Mutational analysis of an antibody Fv designed against SdhE

The target was the FAD assembly factor SdhE from Suttonella: MNPRLKWLCRRGMKELDLLMESYLQQDYPQASKARQVAFEKLLGYQDPLILDLLFGRERDADAEVQALIDILHDYQVAKAGE

The starting Fv, with each chain numbered sequentially, was: VH: EVQLVQSGGDLVQPGGSLRLSCAVSGFTGSAPLMTWVRQAPGRGLEWVSLIFIFNIIFYADSVKGRFTISRDNSKNTLYLQMNSLRVEDTAVYYCARGQRTDKGRYVPAYWGQGTLVTVSS VL: DIQMTQSPSALSASVGDRVTITCQASQDIRDLLNWYQQKPGKAPKLLIYDADSLETGVPSRFSGGGSGTDFTFTISSLQPEDIATYYCHQTRSTPQTFGQGTKVELK

Structure prediction before any mutation:
């Protein structure tokens, strides 16, 4: 796991830290290059914007970032079922 | 068919505690967003709290520090732990489940039938 | 916090009348506004979401409109079963506030 990316997952909001680290560990290594770039772009956003995207209050013009946001909703639901 | 079955309402004295439950059926897995909304007798609806994906939680200022929202995903059940209750917390408490719209937003679309909490001195 | 102000607080109308309720947000909430119907002793029922989208199974005489800060809810031809209290609700930010309600009565 890339140490720089692991450090960027640390945001000061524990819920987002967990979300970002889980994706980085479990899905990022097998993701397409386009999806990896989208995740790195998402990591560059400030937490209020990430929350607005997750709640659907905002939509990202970058279709790959928006697709990732949509996947993250399913990620929590699927993991919670374990 | 989605059902939200509520329980735990009671008569309590000021300073007391109570735990409300809201059991959700008709879905596989956990609900992404759940909400508590209350209504004092003869009054309007007041948002109380929500719990979202990854346990992202928000509270109304009037209950912050006294109420705790939580859920048990294995039982698909939402809870509201109410401590340090006040007379002004007297209300019917509703749980609601958010439905994600085609615009990606969550709207409280499925509601429990409410449970009465009475706080009296 | 975003305050939601409904007008009027109560109205009386006859069967067949057009009923209009307004809701004003203290800040821009775009289209993140919902309308609920509540009858005595019952939970709220979602009628309109995203300002103007009709919930499944809701009669087409109900409609919503507006964006930003000014919103309307309309019953095109009031029916006896529409006697209820109506609430607007914003989800742009927490706390997710409701309007104070509008009680619709039969004249």

All structures and binding effects described here were predicted by computation, and none was measured.

The first mutant, heavy F52L, was predicted to impair binding severely. In CDR-H2, heavy Phe52 had rested against target Leu54 and Phe55, whereas the leucine mutant could not be placed reliably on the target. Leucine is also hydrophobic, so the size or flat face of the ring probably mattered. The starting Fv remained the working design.

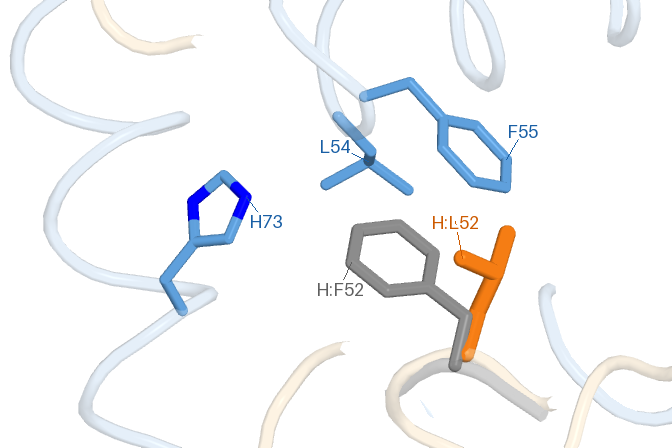
Heavy F52L is overlaid on the earlier pose, with the old side chain in gray, the new one in orange, and target Leu54, Phe55 and His73 in blue. In every panel, a dashed line is a polar contact in that particular model; some don't hold up in repeat predictions, and the text doesn't count them.

With heavy L33V/I56Y/K103E, computed binding went down sharply. Heavy Leu33 in CDR-H1 had contacted target Phe55, heavy Ile56 in CDR-H2 had lain against target Met13, Glu15, Leu51 and Phe55, and heavy Lys103 in CDR-H3 had only grazed target Gly56 and Arg59. No dependable complex emerged. Disturbed packing around target Phe55 was a plausible cause, but could not be separated from the charge reversal.

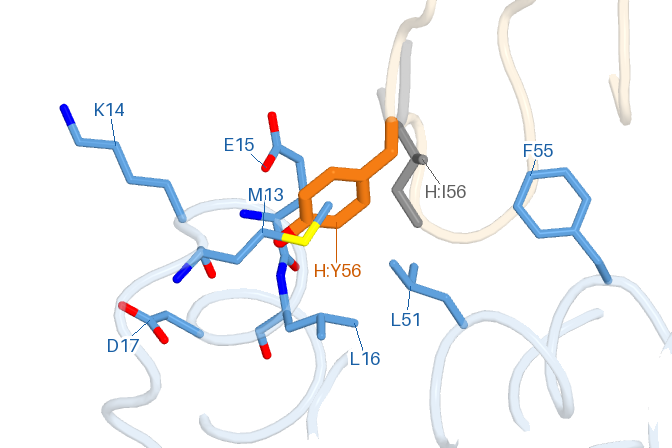
Heavy I56Y is overlaid on the earlier pose near target Met13, Glu15, Leu51 and Phe55.

Heavy L33T/F52Y with light R92K greatly underperformed in silico. Light Arg92 in CDR-L3 had formed a salt bridge with target Asp52 and a backbone hydrogen bond to target Arg57, despite their like charges. Lysine kept the charge, while both heavy mutations brought hydroxyl groups to positions that had met target Phe55. The mutant's placement was uncertain, and no single mutation could be blamed.

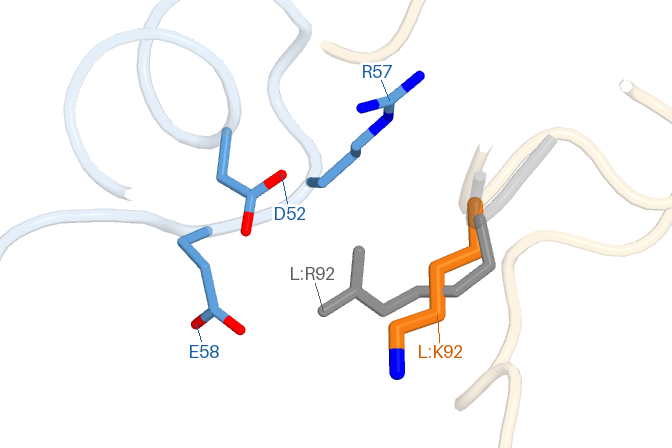
Light R92K is overlaid on the earlier pose beside target Asp52, Arg57 and Glu58.

Heavy I53V, in CDR-H2, was predicted to be damaging. The isoleucine had leaned on target His73 and Gln76. Valine is one carbon smaller and may have filled that space less well, although the model was too uncertain to show its contacts.

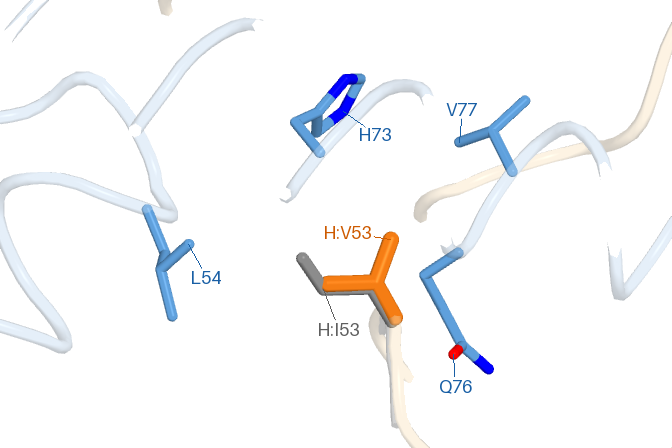
Heavy I53V is shown with target Leu54, His73, Gln76 and Val77.

Computed binding fell steeply with heavy L33I. The leucine had packed against target Phe55, and its isomer yielded no trustworthy binding geometry. Isoleucine branches next to the backbone, as do the valine and threonine tried earlier in combinations, which suggested that this position depended on leucine's shape.

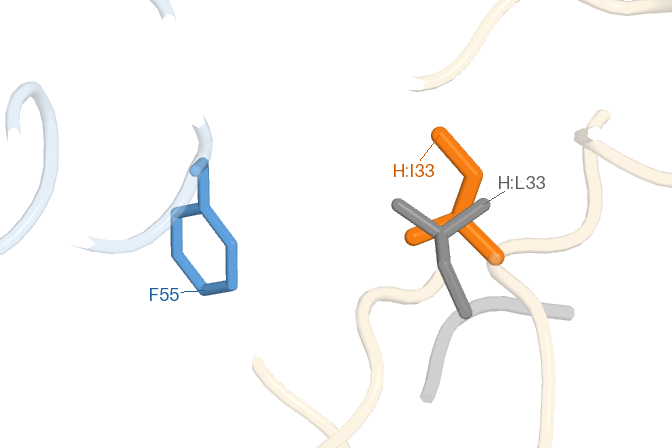
Heavy L33I is shown beside target Phe55.

Light R30K, in CDR-L1, was predicted to improve binding and entered the working design. Like the arginine, the lysine made a hydrogen bond to the backbone of target Arg57 and a salt bridge with target Glu58. A positive charge suited this acidic neighbor, but the unchanged contacts did not explain the gain.

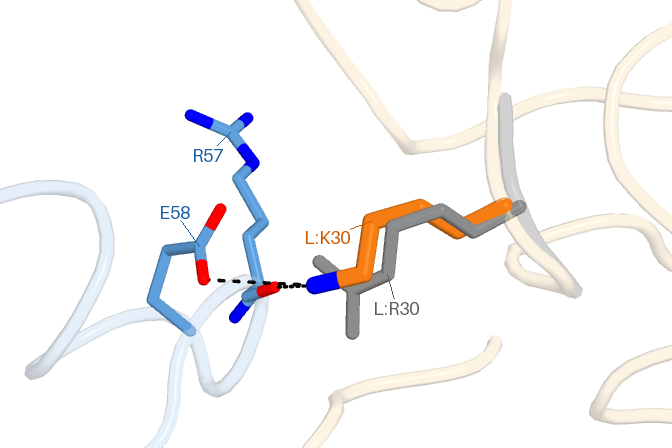
Light R30K is shown with target Arg57 and Glu58.

Heavy R100L, in CDR-H3, was predicted to be highly damaging. The arginine had formed a salt bridge with target Asp70 and lain against target His73, and without it no reliable complex was obtained. Leucine can supply hydrophobic surface but cannot pair with a carboxylate, so lost charge and reach were the likely causes.

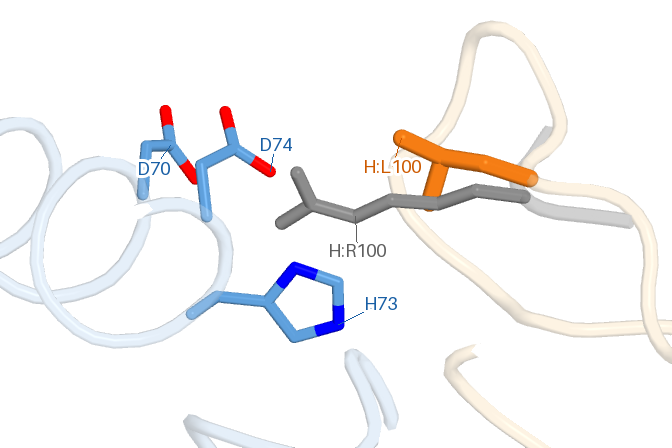
Heavy R100L is overlaid on the earlier pose near target Asp70, His73 and Asp74.

The CDR-H2 mutant heavy F58W underperformed the working design in silico. Tryptophan contacted target Phe55, as phenylalanine had, but heavy Phe52 lost a contact with target His73 while heavy Ile53 gained one with target Leu54. The larger ring may have nudged the loop into a poorer fit.

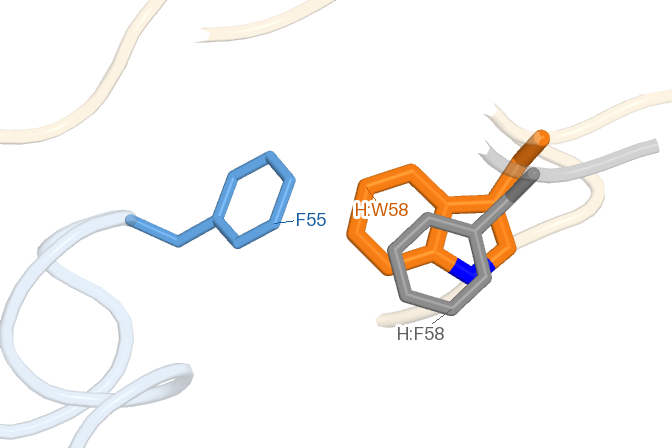
Heavy F58W is shown beside target Phe55.

Heavy I53V/N55V with light S93G was predicted to impair binding. Heavy Ile53 had only brushed target Leu54 and His73 in the working design, whereas its replacement settled against target Gln76, Val77 and Ala80. Heavy position 55 stayed in marginal contact with target Glu15, and light position 93 lost its faint contact with target Arg57. Elsewhere, heavy Leu33 and Leu50 parted from target Phe55, and heavy Phe52 from target Leu54. The new packing apparently did not repay these central losses.

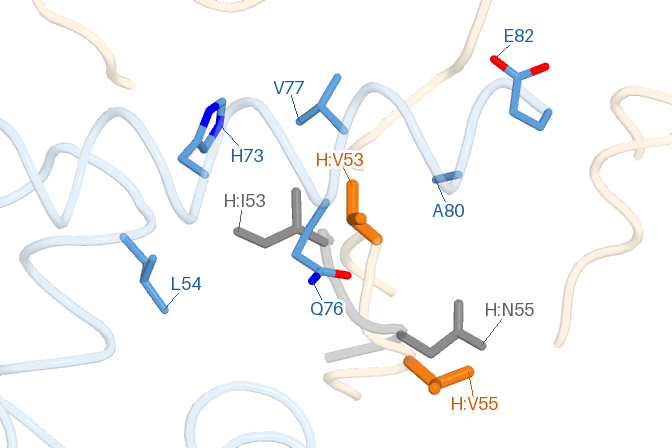
Heavy I53V/N55V is shown with target Leu54, His73, Gln76, Val77 and Ala80.

With heavy P32K, in CDR-H1, computed binding went up, and the mutation was kept. Proline had touched target Val77, whereas lysine lay along target His73 and Asp74 and formed a salt bridge with the latter. This charge pair seemed to outweigh the contacts lost between heavy Phe52 and target His73 and between heavy Phe54 and target Leu18.

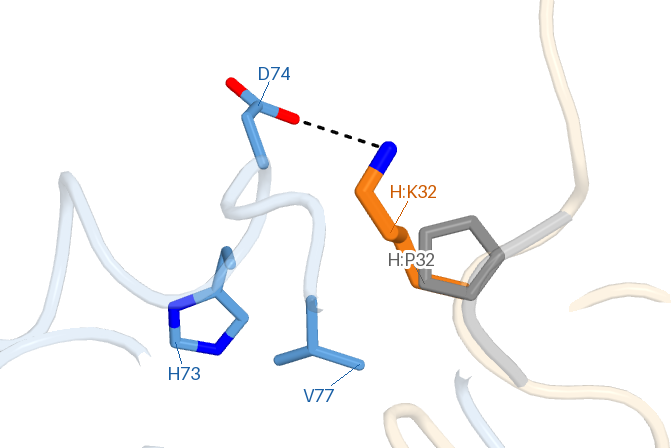
Heavy P32K is shown with target His73, Asp74 and Val77.

Heavy F58Y/R105A with light T91I outperformed the working design in silico and replaced it. Heavy Tyr58 preserved the aromatic contact with target Phe55. Heavy Arg105 had packed against target Gly56 and hydrogen-bonded to its backbone, but alanine merely skimmed target Phe55 and Gly56. Light Ile91 only grazed target Arg57, to which the threonine had made a backbone hydrogen bond. Heavy Ile56 also lost contact with target Leu51, and light Arg92 lost a salt bridge with target Glu58. These changes did not account for the gain, which could be credited only to the combination.

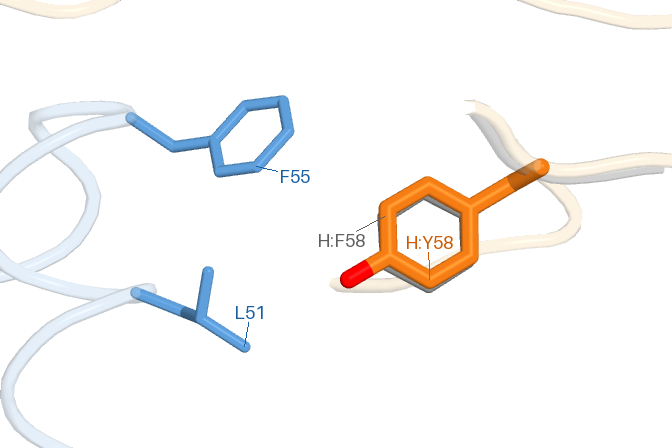
Heavy F58Y is shown with target Leu51 and Phe55.

Heavy G104I, in CDR-H3, was predicted to impair binding greatly. Glycine had scarcely reached target Phe55 and Gly56, while isoleucine pressed against target Gly56 and Arg59. Since the added contact did not help, the loop may have needed the small size or backbone freedom of glycine.

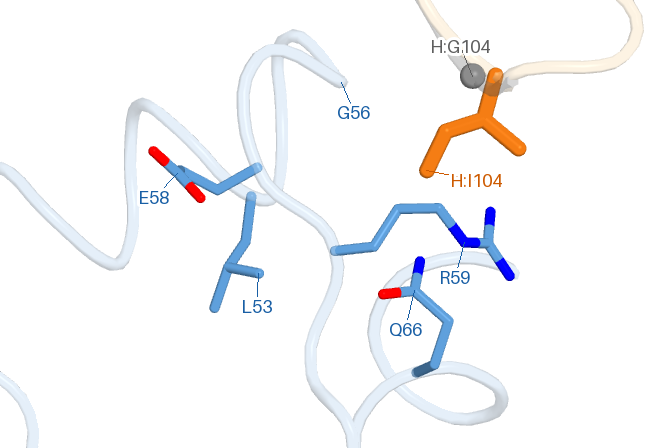
Heavy G104I is shown near target Gly56, Glu58 and Arg59.

Heavy L50I, in CDR-H2, underperformed by a wide margin in silico. Leucine had met target Phe55, but isoleucine made no lasting contact. Heavy Leu33, Phe52 and Phe54 also disengaged from target Phe55, Leu54 and Tyr75, respectively, although heavy Ile53 reached target Phe55 and heavy Tyr106 gained a hydrogen bond to target His73. As at heavy position 33, branching near the backbone appeared to spoil the hydrophobic fit.

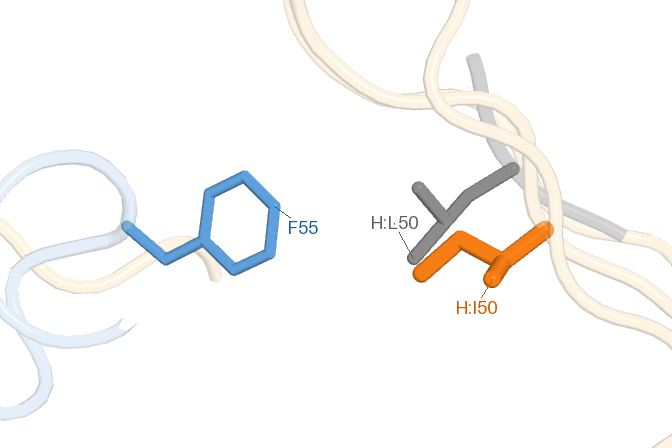
Heavy L50I is shown beside target Phe55.

For heavy S30H/F54D/N55D, computed binding dropped sharply. Heavy Ser30 had lacked a stable contact and heavy Asn55 had only brushed target Glu15, but heavy Phe54 had nestled against target Leu19, Tyr75 and Val77. The mutant gave no credible complex. Losing that ring while adding negative charges near target Glu15 was probably unfavorable, though the mutations were not tested separately.

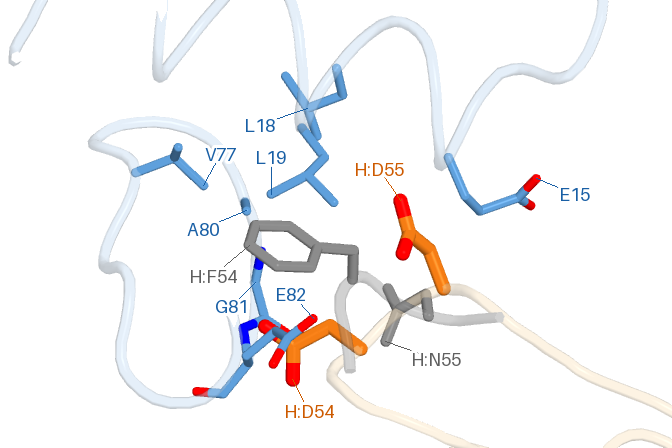
Heavy F54D/N55D is overlaid on the earlier pose near target Glu15, Leu18, Leu19 and Val77.

Heavy K32L/F54W with light I91L was predicted to be severely damaging. Heavy Leu32 contacted target His73 and Val77 but gave up the salt bridge with target Asp74. Heavy Trp54 kept target Leu19 and exchanged target Tyr75 and Val77 for Leu18, Ser22, Gln76 and Lys79, while light position 91 still only grazed target Arg57. Heavy Ile53 shifted from target His73 to Gln76, and heavy Tyr106 gained a hydrogen bond to target His73. The lost charge pair and the bulkier ring could each have contributed.

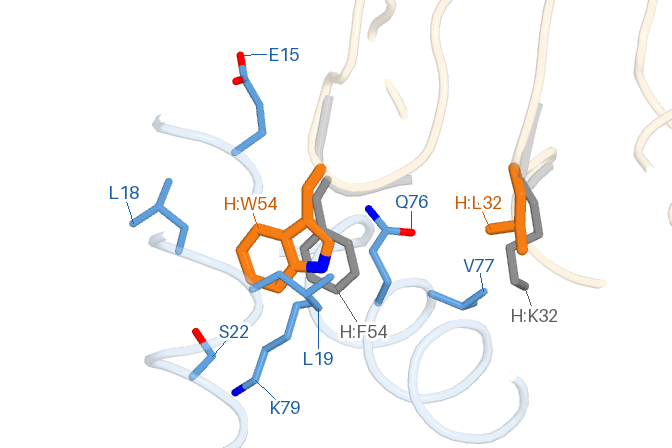
Heavy K32L/F54W is shown with target Leu18, Leu19, Ser22, Gln76, Val77 and Lys79.

The best design overall carried heavy P32K/F58Y/R105A and light R30K/T91I. It far outperformed the starting Fv in silico, and its interface was predicted with moderate confidence.

Its sequence was: VH: EVQLVQSGGDLVQPGGSLRLSCAVSGFTGSAKLMTWVRQAPGRGLEWVSLIFIFNIIYYADSVKGRFTISRDNSKNTLYLQMNSLRVEDTAVYYCARGQRTDKGAYVPAYWGQGTLVTVSS VL: DIQMTQSPSALSASVGDRVTITCQASQDIKDLLNWYQQKPGKAPKLLIYDADSLETGVPSRFSGGGSGTDFTFTISSLQPEDIATYYCHQIRSTPQTFGQGTKVELK

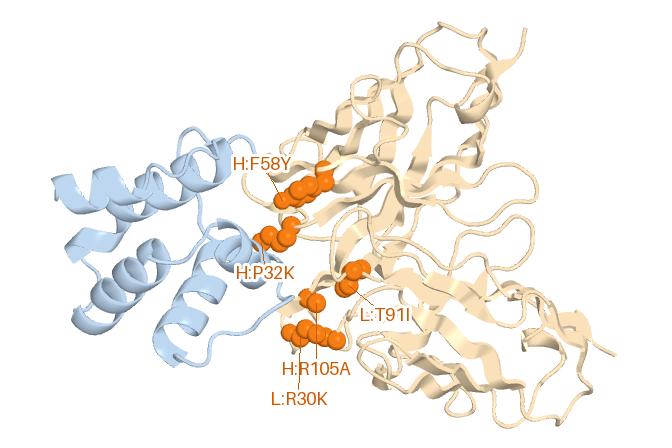
The whole final complex is shown with the target in pale blue, the Fv in pale orange, and side chains that differ from the start as orange spheres.

Taken together, the predictions favored a closely fitted hydrophobic cluster around target Phe55, with leucine at heavy positions 33 and 50, phenylalanine at 52, isoleucine at 56, and tyrosine or phenylalanine at 58. Beside it, heavy Phe54 covered target Leu19, Tyr75 and Val77, and heavy Ile53 and Tyr106 met target His73. They also favored positive side chains opposite the target's acidic residues: heavy Lys32 at Asp74, heavy Arg100 at Asp70, light Lys30 at Glu58 and light Arg92 at Asp52. They disfavored branching near the backbone at heavy positions 33 and 50, smaller side chains at heavy 52 and 53, tryptophan at heavy 58, loss of the charge at heavy 100 and bulk at heavy 104. Replacing heavy Phe54 or Lys32 was also disfavored, although that evidence came only from combined mutations.